# Editing a minibinder against an IS200/IS605 transposase

The target was a bacterial transposase of the IS200/IS605 family, possibly just one domain of it. Its site comprised an exposed β-strand edge, a neighbouring loop and helix, and the C-terminal region.

Target sequence: MSTYTQILYQIVFSTKNREQTLIKTGREELYKYIWGVLKNKNCHLYRIGGVSDHLHIITHLHPNISLASLIKDIKLASTDSIKKHNIFPSFNGWQDGYSAFTYSFSDKDRLIEYVKNQEEHHRKTTYIEELTELLKEHGVEYDPKYLL

Starting binder, 70 residues: MKDIDNLPKGSPEFKKAVEDYELEARKLLEEGYDKAVIIGNIKGLLLKPSDKRITLQSNEYVNIVVFKKQ

Backbone model:
Amino acid sequence: MSTYTQILYQIVFSTKNREQTLIKTGREELYKYIWGVLKNKNCHLYRIGGVSDHLHIITHLHPNISLASLIKDIKLASTDSIKKHNIFPSFNGWQDGYSAFTYSFSDKDRLIEYVKNQEEHHRKTTYIEELTELLKEHGVEYDPKYLL
Amino acid sequence: MKDIDNLPKGSPEFKKAVEDYELEARKLLEEGYDKAVIIGNIKGLLLKPSDKRITLQSNEYVNIVVFKKQ
């Protein structure tokens, strides 16, 4: 029974204070470093995308890798690469935290398309509005007062 | 499973407890639960109570919930 073992994760996190530092020209290089971290941990990457203040990663996790450990390693490695290669001159770090949402494998193509269209989506939707929509999509109730 | 509220944030014990909660969520998904939401260390985010889910952990630092299929 392997159909229940195919868990897809959408991982989302922002720059510190949601600063608009991830300029478009640097994103491909950033995504290559993140892909390298995932590959080294045997986590299959399906898509990375984002805009100037946050990113989305669609992946599954190798059975031996925890989500928190993976995200920590991604943030550390990408921060080192950004500094070493001056990929984003104004970058001041990532937020302290993350959100992740799980999906069945049947959602793969829809998720890849969603992540591919991040710039279009965010022409009129902020990071906080998107997080709210994802929480609602997963049936999670939250107190709007605390989403600051 | 340890009570994460009594562990120093950032300690090896805190990290282990978060990892154990995340592994439990994954096990439930493999057993046929619908989906999970994992929120790590987002300041000011509190999830409302709900009877439709299993809450593995919920505090200001970590929120891990798993939903049953409808």

All structures here were computed, and each outcome reflects a prediction about the interface, not a measured affinity.

In the starting model, the binder's first strand paired with target Y98, A100 and T102, while its first helix lay against the target stretch from L61 to A68. Each round edited the incumbent, meaning the best design so far.

## Round 1: I39G

Binder I39, in the first strand, rested against target S99. With glycine there, predicted affinity fell sharply, and the binder could not be placed reliably. Glycine removes side-chain packing and loosens the backbone, either of which may have undermined the strand pairing.

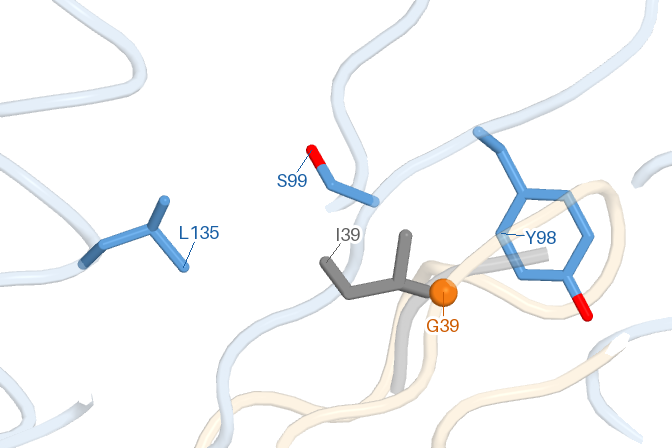
I39G beside target Y98, S99 and L135, with the old side chain gray, the new residue orange and target residues blue. In every panel, a dashed line is a polar contact in that particular model; the discussion ignores those that don't recur across predictions.

## Round 2: L29T and L45I

The binder's helical L29 lay against target I7 and T102, whereas loop residue L45 had no steady partner. Together the edits brought a large fall in predicted affinity and left no dependable pose. A shorter, polar threonine plausibly covered I7 poorly, but the two effects could not be separated.

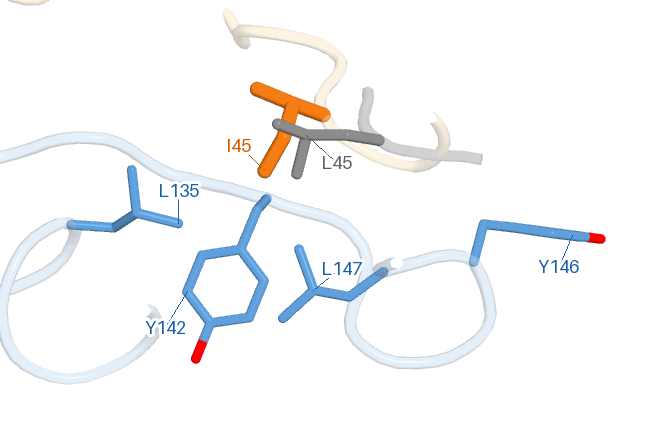
L45I with target L135, Y142, Y146 and L147.

## Round 3: E19A

Alanine replaced binder E19, a helix residue leaning on target S66. Predicted affinity was essentially unchanged, and the incumbent stayed. A19 only grazed S66, suggesting that the glutamate's contact contributed little at this stage.

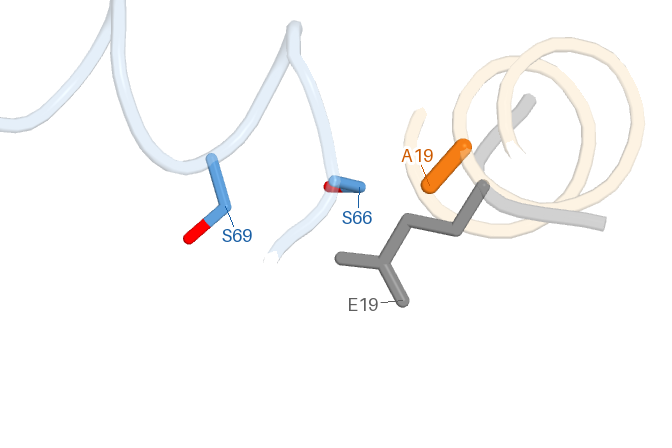
E19A near target S66 and S69.

## Round 4: K35F

In the binder's first strand, K35 hydrogen-bonded to the target backbone at E137 and lay along H138. Phenylalanine sent predicted affinity steeply down. No convincing complex emerged, perhaps because a rigid ring offers neither lysine's flexible reach nor its hydrogen-bond donor.

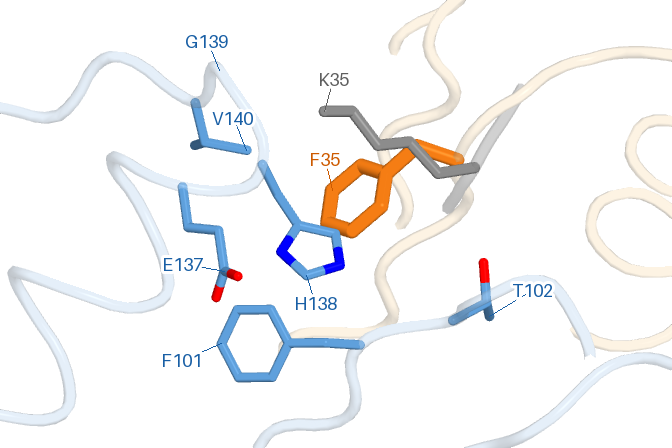
K35F among target F101, T102, E137 and H138.

## Round 5: R26E

This edit reversed the charge of binder R26, which reached from the helix to target L61 and hydrogen-bonded to the backbone of H62, P63 and I65. Predicted affinity fell. E26 merely brushed target T5, I7, Y9 and L61, and binder N41 lost its packing against target D96. A carboxylate probably suited this loop badly, since it cannot donate hydrogen bonds to backbone carbonyls.

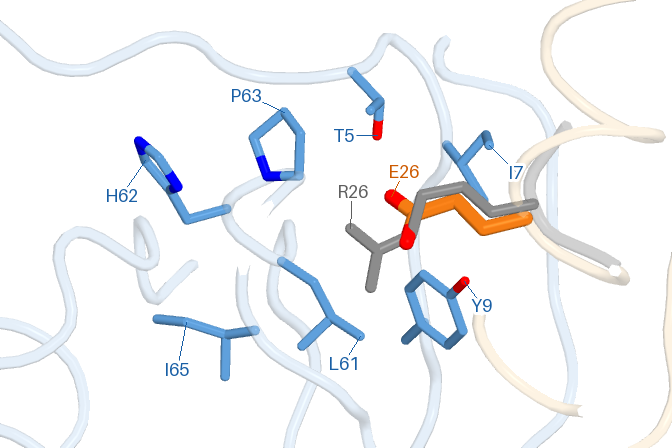
R26E with target L61, H62, P63 and I65.

## Round 6: A36E

Binder A36 used its backbone to hydrogen-bond with target T102 in the strand pairing. Predicted affinity dropped heavily with glutamate, and the binding mode became uncertain. Those bonds need no particular side chain, so the likely difficulty was accommodating a larger, charged group beside them.

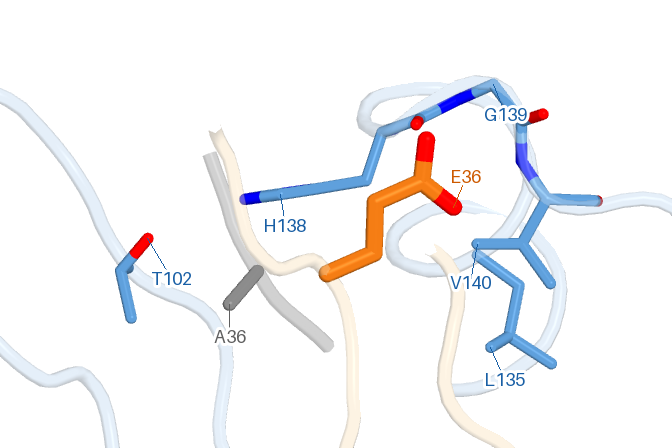
A36E beside target T102, L135, H138 and V140.

## Round 7: G44V and L47Y

Both binder loop residues made only glancing contact, G44 with target Y146 and L47 with target V140 and E141. Enlarging them together lowered predicted affinity greatly, with no trustworthy pose to inspect. Valine may have restricted the loop's backbone, or tyrosine may have fitted poorly.

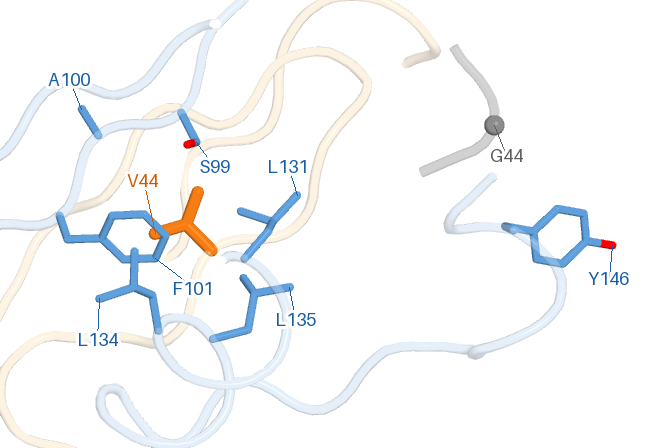
G44V with target F101, L131, L135 and Y146.

## Round 8: L29K and K48L

Binder L29, against target I7 and T102, became lysine, while binder loop residue K48, against target E141, became leucine. Predicted affinity fell far below the incumbent's, and the docking was unresolved. Placing a charge beside hydrophobic I7 and removing one beside acidic E141 could each have been costly.

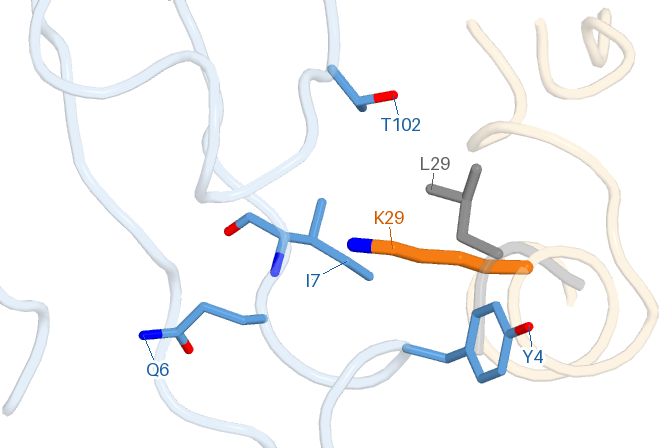
L29K near target Y4, Q6, I7 and T102.

## Round 9: E30G

E30, in the binder's first helix, only skimmed target Y4 and I7. The edit to glycine reduced predicted affinity. G30 had no steady contact, and binder K35 lost its hydrogen bond to the target E137 backbone. With so little direct contact at stake, a less stable helix seemed a plausible cause.

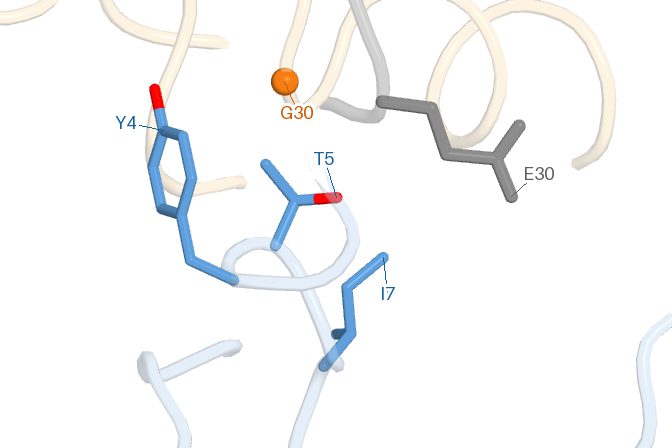
E30G beside target Y4, T5 and I7.

## Round 10: G32L

Binder G32 sat in the loop joining the first helix and strand, without a consistent target contact. Leucine caused a steep fall in predicted affinity and left the binder's placement in doubt. Contacts did not explain this; the turn may have needed backbone angles that glycine adopts most easily.

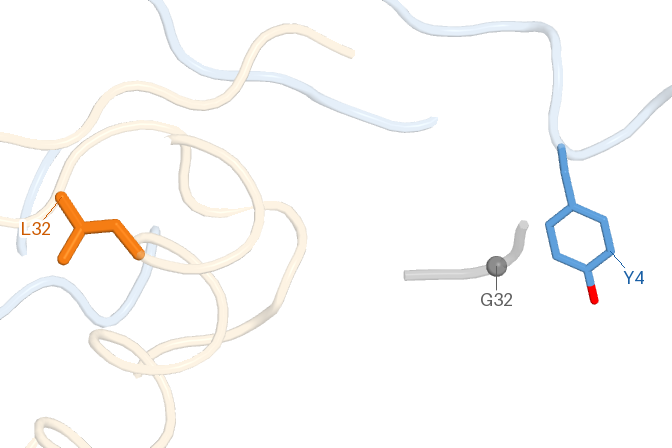
G32L with target Y4.

## Round 11: R26Q and G40A

Binder R26 touched target L61 and bonded to the backbone of H62, P63 and I65, while binder strand residue G40 paired with target Y98. With both edits, predicted affinity rose, and this design became the incumbent.

Q26 kept the L61 contact and now bonded to the target backbone at I65 and L67. A40 retained the pairing and added a methyl group against Y98. Binder E19 gained a hydrogen bond to target S66, and binder L23 and E22 settled against target S66 and Y98, respectively. Binder E22 and K35 lost their bonds to the target backbone at L67 and E137, and binder I39 left target S99. The shorter glutamine may have let the helix reseat while alanine improved strand packing, but neither edit was tested alone.

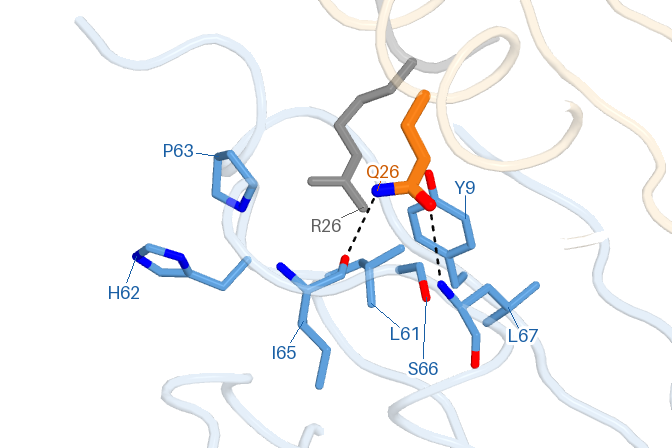
R26Q among target L61, H62, P63, I65 and L67.

## Round 12: L47I

Binder loop residue L47 by now rested on target V140. Exchanging it for its isomer raised predicted affinity, and the edit was carried forward. I47 met the same valine, while binder R53 gained a hydrogen bond to the target G139 backbone. Branching nearer the main chain may have positioned the loop better, although the direct contact offered little explanation.

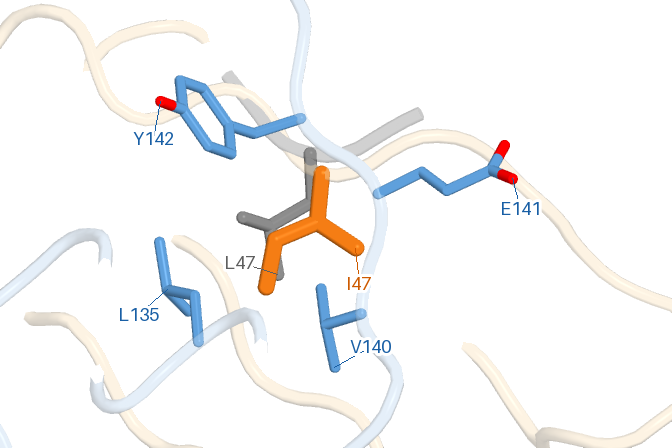
L47I with target L135, V140, E141 and Y142.

## Round 13: N41Y

Just beyond the binder's first strand, N41 lightly touched target D96 and G97. Predicted affinity plunged with tyrosine, and no reliable arrangement was found. Such faint contacts hardly accounted for that; the ring may have crowded the strand's exit or disturbed a turn suited to asparagine.

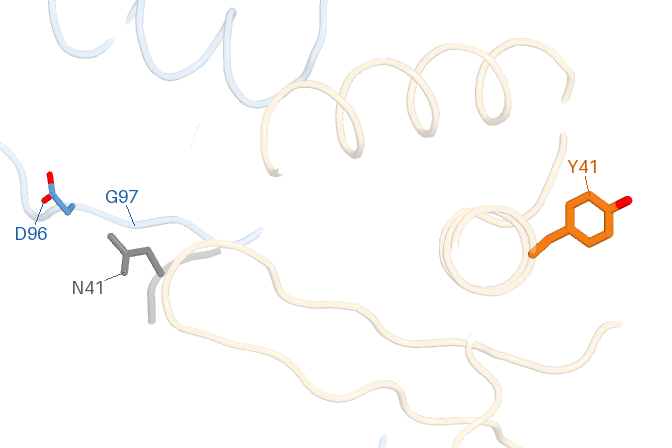
N41Y beside target D96 and G97.

## Round 14: Q26V and I39F

Binder Q26 contacted target L61 and the backbone of I65 and L67, and binder I39 now lay against target L135. Predicted affinity held roughly level after the paired edits, so the incumbent was retained.

V26 only brushed target I7 and Y9, whereas F39 spread across target S99, F101, L135 and V140. Binder E22 and N41 gained hydrogen bonds to target L67 and D96, but binder E22, L23 and E30 lost packing against target Y98, S66 and P63. Binder K15 also approached the like-charged target K72. Broader hydrophobic contact on the strand may have offset a poorer helix fit.

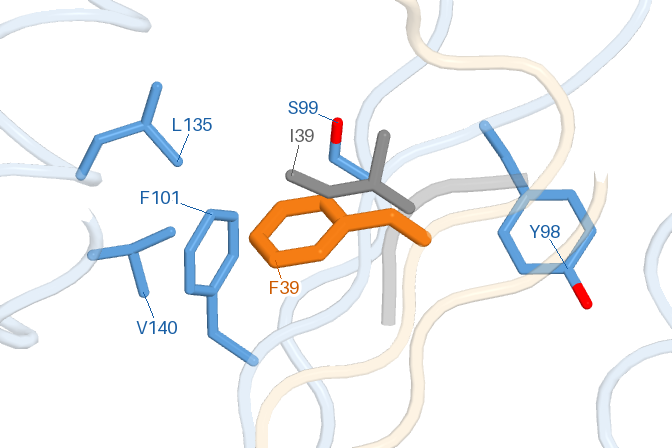
I39F among target S99, F101, L135 and V140.

## Round 15: R53Y

From the binder's second strand, R53 hydrogen-bonded to the target G139 backbone. Tyrosine brought a rise in predicted affinity and gave a new incumbent. Y53 bonded instead to the target E141 backbone, and binder V37 gained packing against target V140. The stiffer side chain may have held its hydrogen-bonding group more favorably along this target loop.

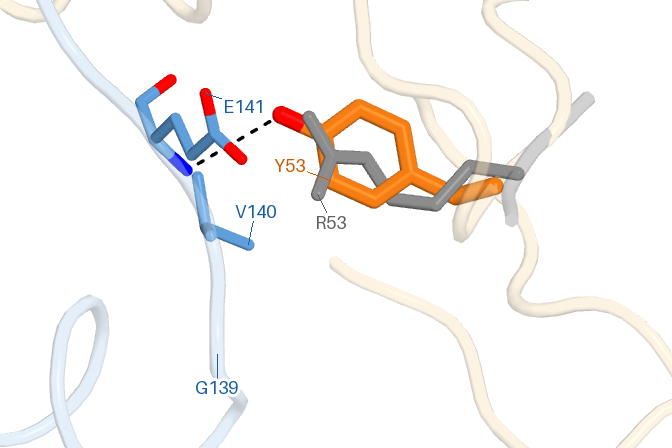
R53Y with target G139, V140 and E141.

## Round 16: V37G

V37, in the binder's first strand, nestled among target F101, H138 and V140. Removing its side chain cut predicted affinity severely and left no credible pose. Glycine probably both emptied a hydrophobic contact and made the pairing strand more flexible.

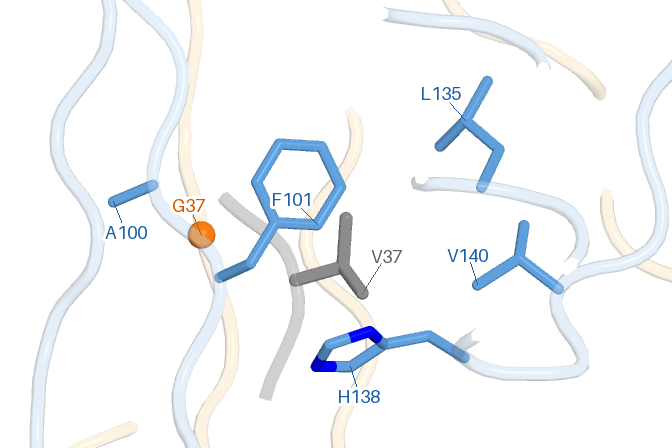
V37G among target F101, L135, H138 and V140.

## The final design

The best design came from round 15 and carried R26Q, G40A, L47I and R53Y. Its predicted affinity was far above that of the start, and its interface was modelled with confidence.

Final sequence: MKDIDNLPKGSPEFKKAVEDYELEAQKLLEEGYDKAVIIANIKGLLIKPSDKYITLQSNEYVNIVVFKKQ

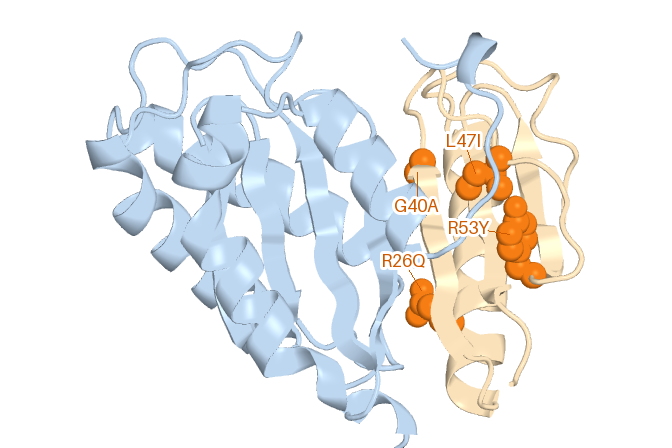
The final complex, with the target pale blue, the binder pale orange and side chains that differ from the start as orange spheres.

## What this target wants from a binder

The predictions favored a strand pairing binder positions 36, 38 and 40 with target T102, A100 and Y98. Small alanines suited 36 and 40, and hydrophobic side chains suited 37 to 39. On the binder helix, E22 bonded to target A68 and Y98, L29 covered target I7, and neutral Q26 bonded to the target backbone, although valine at 26 was tolerated alongside F39.

Along the target's C-terminal region, the preferred design placed binder K35 against target H138, binder I47 on target V140 and binder Y53 at the target E141 backbone. Binder G44, L46 and K48 added main-chain bonds to target L147, D143 and E141.

In the binder, the predictions argued against glycine at 30, 37 or 39, glutamate at 26 or 36, and bulky replacements for G32, K35 or N41. Caution about polar residues at 29, and about the loop edits L45I, G44V, L47Y and K48L, rested only on paired changes.